# Fitting a helical minibinder to a TonB domain protein

The site on this target, a TonB C-terminal domain-containing protein from unclassified Bacteroidota, posed a problem of mixed chemistry. Its strands displayed hydrophobic side chains beside polar and charged ones, so a binder had to cover greasy surface while leaving the polar groups with partners or access to water. All structures and binding effects described here were computed, and none was tested by experiment.

Target sequence: MKYGLLFLFLMSFAVGQAQVNQQVRVDREASFPGGDEAMVAYIWQNLQPTEASKGNVIMGDIIVSVDILPDGRPENFVFLQKVGMGIDEQVQELLSKKTFVASIQNGIEVKMNIVLTIPIRARH

Starting minibinder, 64 residues: SFVREFARAYRRIRGREPEEAVRLFREAARRSPRLRIVLERALEAYGSPRQIYKYLRSIARKIQ

In silico complex, binder last:
Amino acid sequence: MKYGLLFLFLMSFAVGQAQVNQQVRVDREASFPGGDEAMVAYIWQNLQPTEASKGNVIMGDIIVSVDILPDGRPENFVFLQKVGMGIDEQVQELLSKKTFVASIQNGIEVKMNIVLTIPIRARH
Amino acid sequence: SFVREFARAYRRIRGREPEEAVRLFREAARRSPRLRIVLERALEAYGSPRQIYKYLRSIARKIQ
């Protein structure tokens, strides 16, 4: 897209906005302590077979949106993709027990919503 | 599948200005309950099209 003369006018407005609040610097994203690999290992080590999953191989990813509070508590889980068979509830419980690494934006710990992807390869 | 459905919607918004990207994603969400959930979470968590677009991009990275 071409922005010749429009660029000059928008530069004057954009400078004001950029100096005020439009430039949020994310110094640290929220994450599971140790990263995604540690999260997956923690889940797999603690996942228990359920009556609904007995005898089944569960192949899929759980995808969940979660708020990570400034103190690292996870809250407000919303599943975008489930695997079913009682496994999703266990994953939420296991994640709820962990203190996450909080986001830092402009030098301050803040709430951040993140998406977690947990591959599930349950053995019966 | 959420992955296929999200990827299709994200392909249409990739590279666009944040305001247009959110508008196009909202249109896709009208036809998809799963994408509507994503949009609702984004709107709840973030207050600007730029932040919402960044959130959608983070999902795209996680599910590829």

In the starting model, binder F2, I37 and V38 gathered around target L80, with F2 also reaching target I63. Binder R41, Y46, Y55 and K62 supplied polar contacts, and binder I59 rested on target V115. Each step changed the template, meaning the best design so far, and was judged against it.

Step 1. F2K with K54R was predicted to weaken binding greatly. In the template, F2 on helix 1 lay against target I63 and L80, while binder K54 only grazed target V26. The variant could not be placed reliably, so its contacts were unknown. Putting a charge on a hydrophobic patch seemed the likelier fault, although neither change was tested alone.

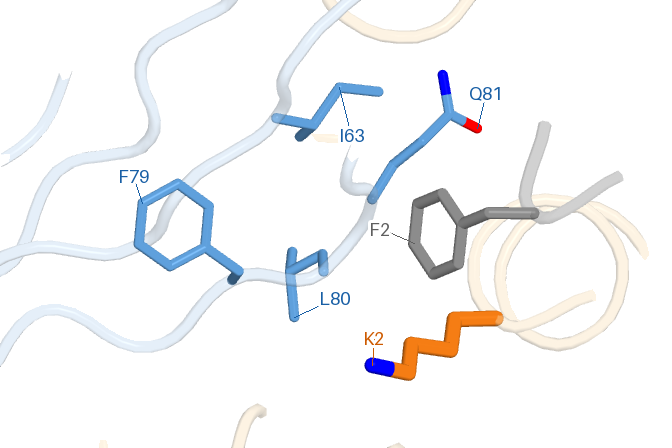
F2K beside target I63, L80 and Q81, with the old side chain gray, the new one orange and target residues blue. Dashes in these pictures mark polar contacts in a single prediction; only those that persist from model to model count as bonds in the text.

Step 2. Predicted affinity fell with V3M, R50L and K62I. Binder K62 on helix 4 had formed a salt bridge with target D36, whereas V3 and R50 had made little or no contact. No dependable binding mode emerged. Isoleucine cannot pair with a carboxylate, which may account for the loss.

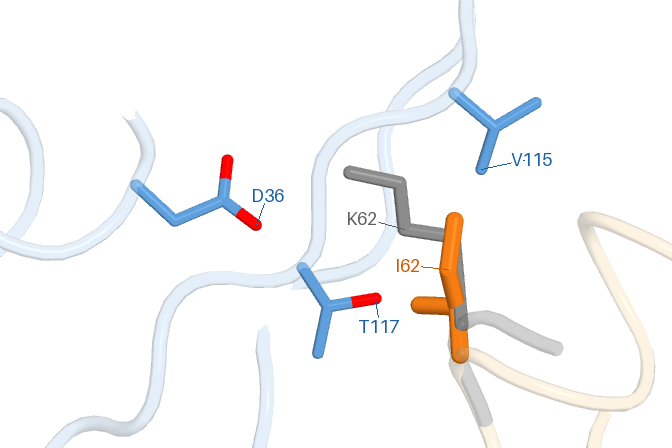
K62I near target D36, V115 and T117.

Step 3. F2Y and I37L together were predicted to impair binding severely. Both original residues had leaned on target L80, and the variant's placement was uncertain. Tyrosine adds only a hydroxyl and leucine only moves a branch, so the result suggested that this patch was sensitive to small differences in polarity or shape.

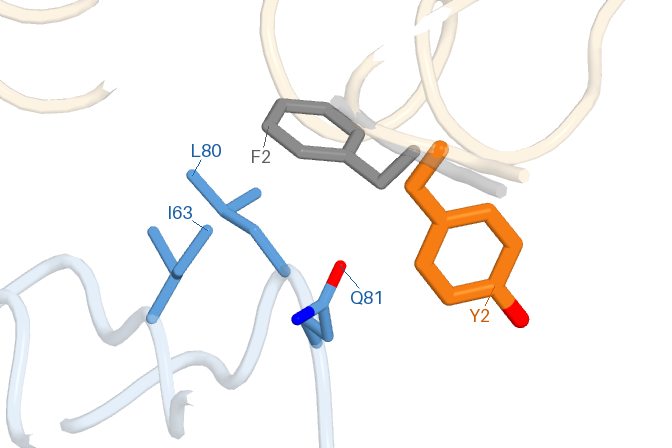
F2Y laid onto the template's pose, with target I63, L80 and Q81.

Step 4. With F2Y, V38F and I59S, predicted affinity fell sharply. Binder F2 and V38 had covered target L80, and I59 had covered target V115. The new contacts could not be trusted, but each change offered a plausible cost: a hydroxyl to accommodate at 2, crowding at 38 and lost hydrophobic surface at 59.

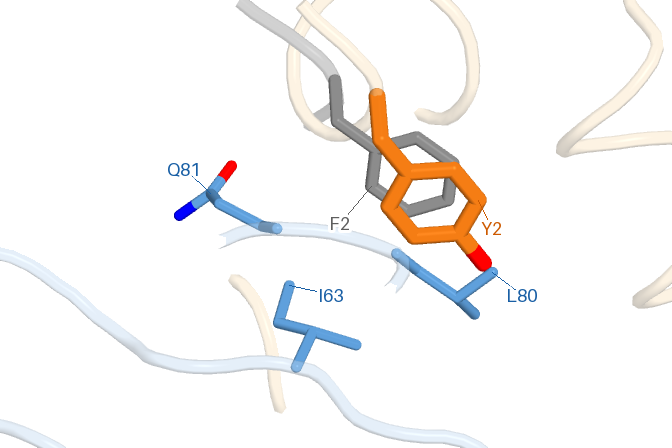
F2Y against target I63, L80 and Q81.

Step 5. R41W, E44N and Y55N were predicted to weaken binding greatly. R41 on binder helix 3 had formed a salt bridge with target D67 and hydrogen bonds with S65 and the N76 backbone. Y55 on helix 4 had hydrogen-bonded to target S65 and N113 and lain against N113 and V115, while binder E44 was peripheral. The variant found no clear pose, perhaps because this polar network was dismantled.

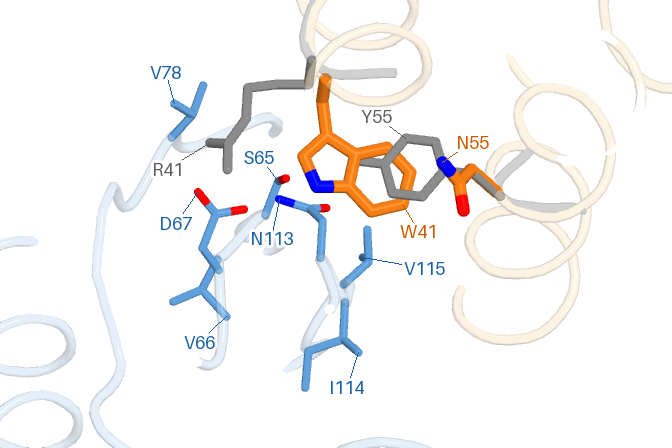
R41W and Y55N laid onto the template's pose, with target S65, D67, N113 and V115.

Step 6. The combination of I37L, R41S and K54L was predicted to impair binding. Serine is neutral and probably too short to replace binder R41 opposite target D67, and leucine at 37 may have fitted target L80 differently. Binder K54 had contributed little contact. Without a reliable pose, these explanations remained inferences.

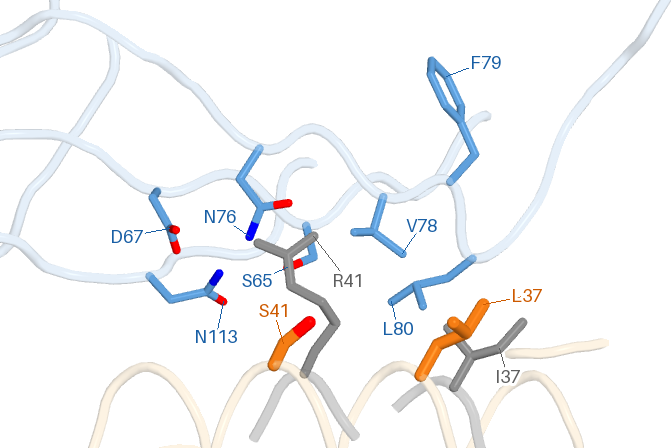
R41S and I37L near target S65, D67, V78 and L80.

Step 7. Predicted affinity dropped after E17P and K62M. Binder E17 sat in a loop with no stable target contact, and the variant's position was unresolved. Methionine keeps much of lysine's length but lacks the charge that paired with target D36. That echoed step 2, although proline might also have disturbed the loop.

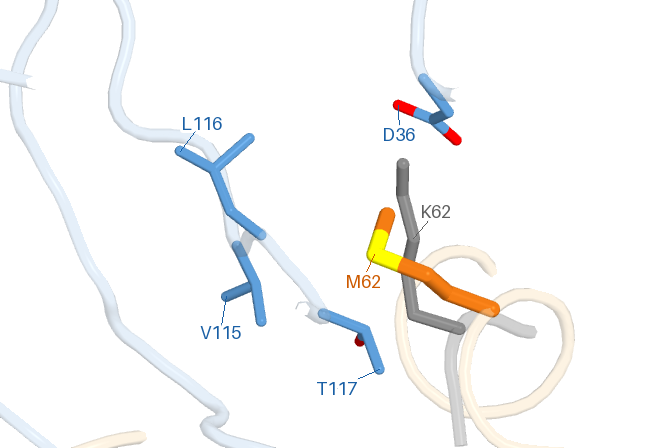
K62M beside target D36, V115 and T117.

Step 8. I37V, E44R and Y55W were predicted to weaken binding. No trustworthy complex was obtained. Valine offered less surface to target L80, and tryptophan lacked the tyrosine hydroxyl suited to target S65 and N113, so either could have contributed. The charge reversal at binder 44 affected a residue that had only brushed target N76.

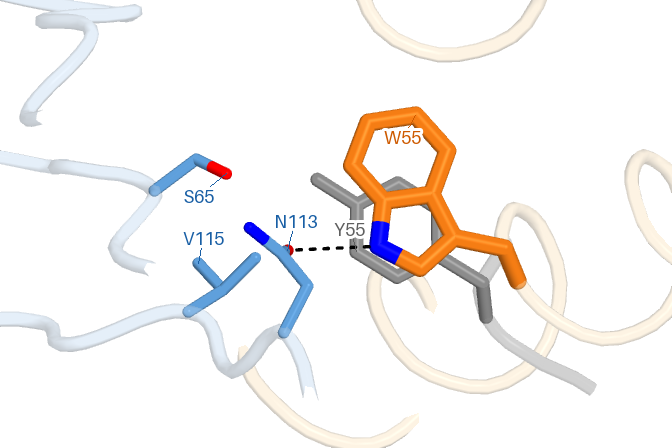
Y55W with target S65, N113 and V115.

Step 9. F2D with binder I63A brought a large fall in predicted affinity. The binder's I63 had scarcely reached target I63 and T117, which made F2D the stronger suspect. The variant had no settled pose, but replacing an aromatic ring with a small, strongly hydrated carboxylate would be expected to suit target I63 and L80 poorly.

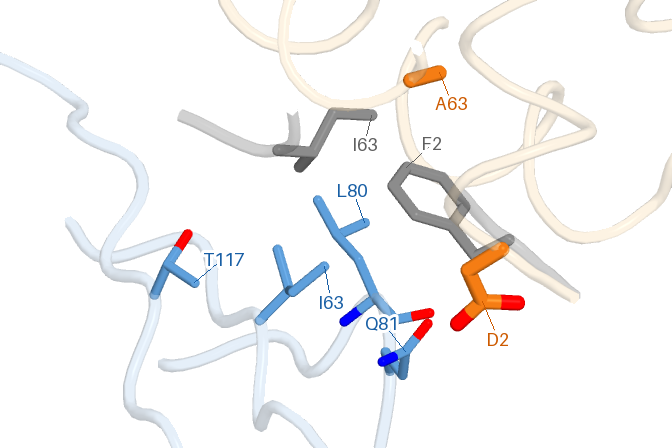
Binder F2D and I63A laid onto the template's pose, with target I63, L80 and T117.

Step 10. R41F, Y46Q and Y55F were predicted to impair binding severely. Y46, in a binder loop, had hydrogen-bonded to the backbone of target N113, adding to the polar contacts of R41 and Y55. The new arrangement was uncertain. Phenylalanine supplies bulk without polar groups, so target S65, D67 and N113 may have lost their partners.

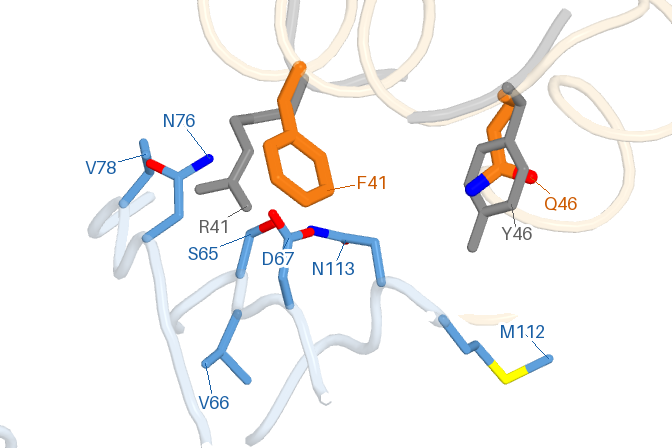
R41F and Y46Q laid onto the template's pose, with target S65, D67 and N113.

Step 11. Predicted affinity fell steeply with F2N, A45H and Y55N. Binder A45 had been at the edge of target N113, while F2 and Y55 had provided aromatic packing on different parts of the site. Small, polar asparagines probably could not replace those rings, though the model gave no dependable contacts to confirm it.

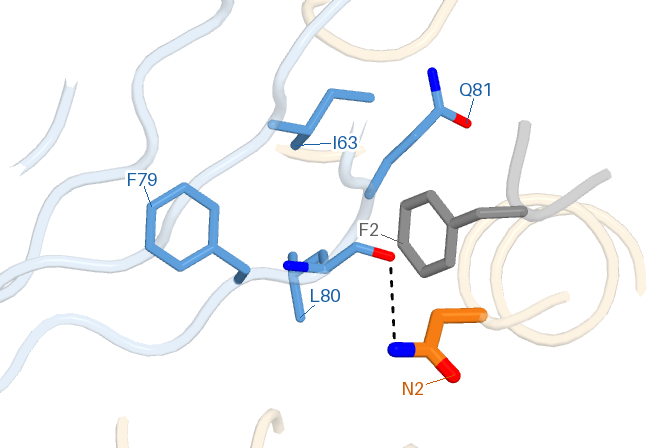
F2N near target I63, L80 and Q81.

Step 12. Y55H with S58R was predicted to strengthen binding. On helix 4, H55 retained hydrogen bonding and packing with target N113 but gave up tyrosine's contacts with S65 and V115. Binder R58 lay against target E29, where serine had made no lasting contact. The pose shifted, and binder I37 gained packing on target V78. Arginine's reach toward an acidic residue or the smaller polar ring may have helped. Both changes entered the template.

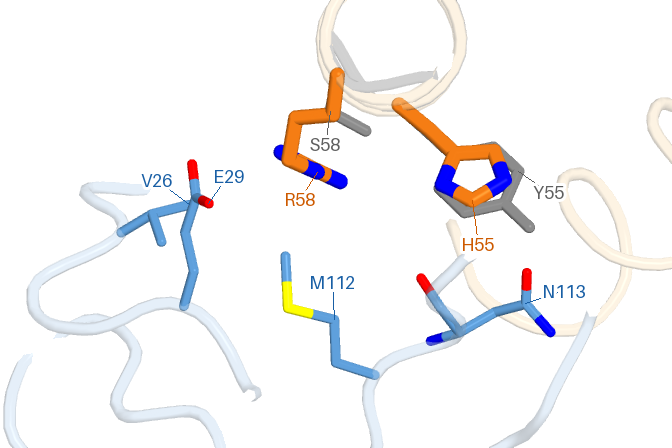
Y55H and S58R with target V26, E29 and N113, the old binder laid onto the new pose.

Step 13. V3L, R26Q and P49Y were predicted to weaken binding relative to the new template. L3 on helix 1 packed against target I63, which valine had only skimmed, and the binder F2 backbone gained a hydrogen bond to target Q81. Binder positions 26 and 49 had no stable contact before or after. The contacts did not explain the loss.

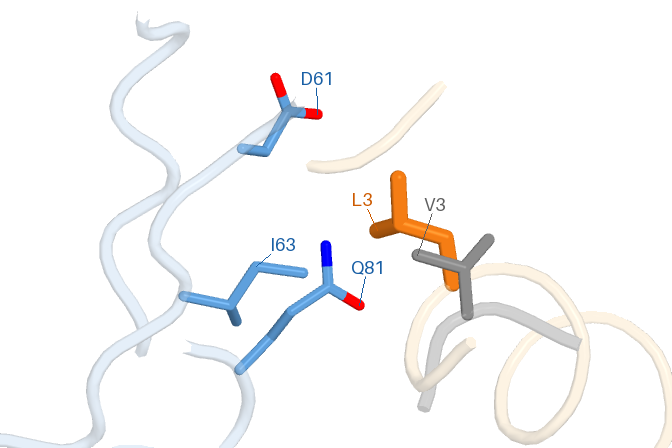
V3L beside target D61, I63 and Q81.

Step 14. After S1L, F2L and R41D, predicted affinity fell sharply. The variant could not be positioned with confidence. Aspartate at binder 41 would face target D67 with a like charge, plausibly turning attraction into repulsion. Leucine at 2 also removed the ring from target I63 and L80, while binder S1 had hardly touched target Q81.

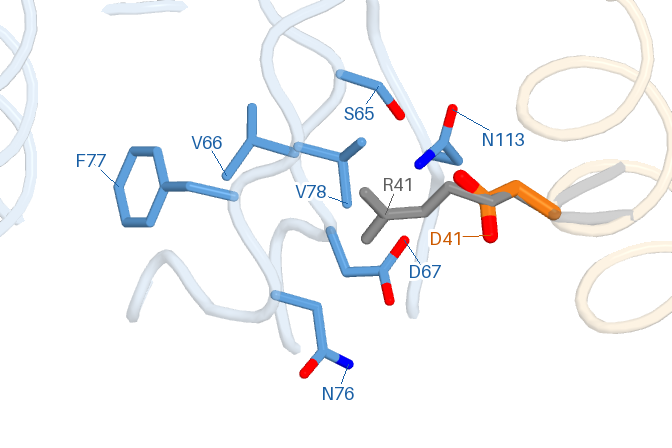
R41D laid onto the template's pose, with target S65, D67, N76 and V78.

Step 15. G47P and R58S were predicted to impair binding. Proline in the binder loop made a new contact with target V24, but the return to serine at 58 removed the contact with target E29. This was consistent with a useful role for R58, although exchanging flexible glycine for proline could itself have strained the loop.

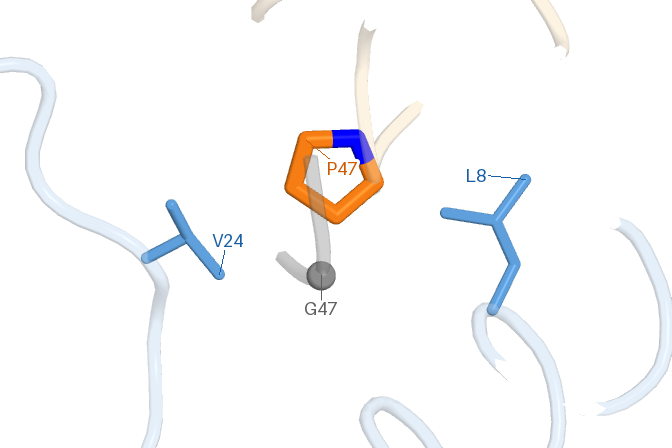
G47P with target L8 and V24.

Step 16. S1N plus V38Y was predicted to weaken binding greatly. Binder S1 had been marginal, whereas V38 on helix 3 had sat against target L80. No convincing pose remained. As with phenylalanine in step 4, an aromatic ring may have been too large for the space that valine occupied.

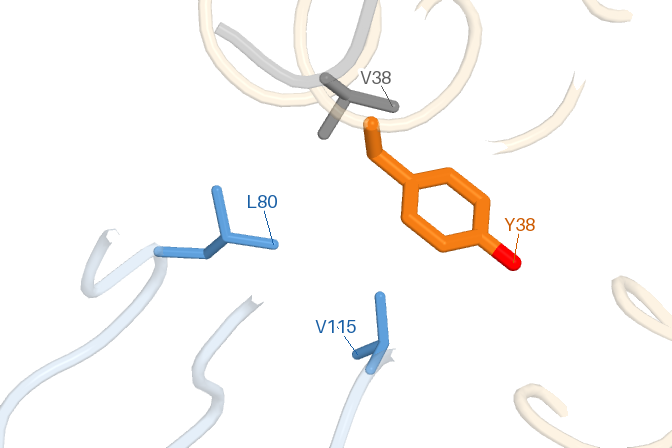
V38Y near target L80 and V115.

Step 17. V38I and I59L produced a large fall in predicted affinity. Binder I38 still met target L80, and L59 still met target V115, so the contacts alone offered no explanation. An extra methyl group or a relocated branch may have spoiled the fit despite preserving the hydrophobic chemistry.

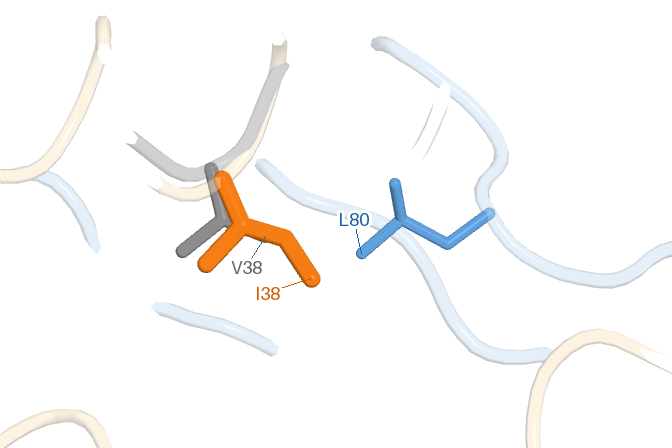
V38I against target L80.

Step 18. R26N, I37V and G47W were predicted to impair binding severely. Of the original residues, only binder I37 had steadily engaged the target, at V78 and L80, and the variant's placement was unreliable. Shortening it may have loosened that packing. The loss exceeded that in step 8, which also included I37V, but the template and accompanying changes differed.

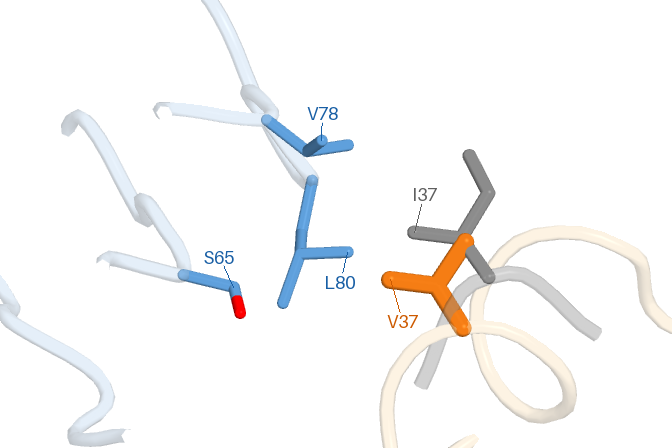
I37V beside target S65, V78 and L80.

Step 19. With R34L, A45V and K54A, predicted affinity rose greatly. On helix 3, L34 kept arginine's packing on target L80 while losing its hydrogen bond to that residue's backbone. V45 packed against target K111 and M112, whereas alanine had only grazed N113. Binder 54 had no stable contact in either form. Binder R41 lost its contacts with target S65 and came near the positive charge of target K111. Better hydrophobic packing may have outweighed those costs, but no change was isolated, and all three were kept.

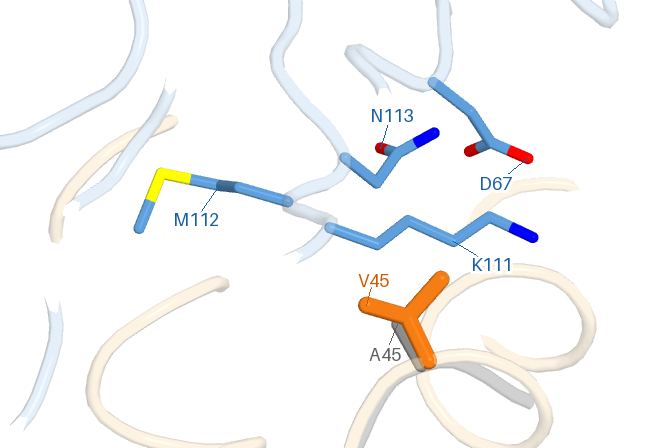
A45V with target D67, K111, M112 and N113.

The best design came from step 19 and carried R34L, A45V, K54A, Y55H and S58R. Its interface was modelled confidently, and its predicted affinity was far above that of the start.

Final sequence: SFVREFARAYRRIRGREPEEAVRLFREAARRSPLLRIVLERALEVYGSPRQIYAHLRRIARKIQ

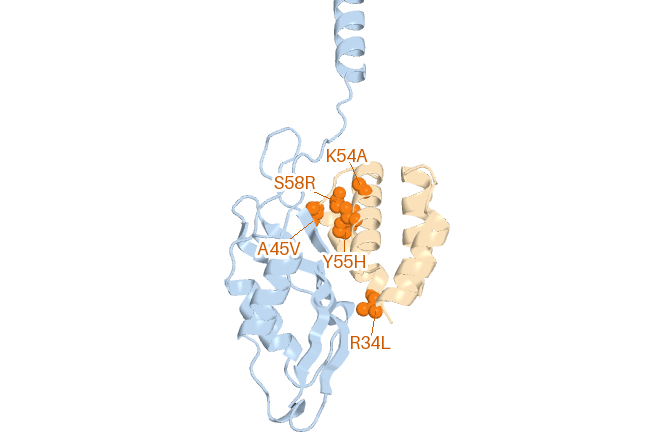
The final complex, with the target pale blue, the binder pale orange and side chains that differ from the start as orange spheres.

The predictions favored closely fitted hydrophobic side chains around target I63, V78 and L80, supplied by binder F2, L34, I37 and V38. Binder V45 extended the packing to target K111 and M112, and I59 covered target V115. Variants with polar residues at binder 2, larger ones at 38, or even close analogues at 37 and 59 fared worse, though always alongside other changes.

For the polar surface, the predictions favored positive binder side chains opposite target acids: R41 at D67, R58 and R61 at E29, and K62 at D36. They also favored hydrogen-bonding rings, binder Y46 and H55, at target N113, while binder R50 and Q51 met target Q23 and V24 in the final model. On this evidence, the changes to avoid were removing the positive charge at 41, 58 or 62 and reshaping the close packing at 2, 37 and 38.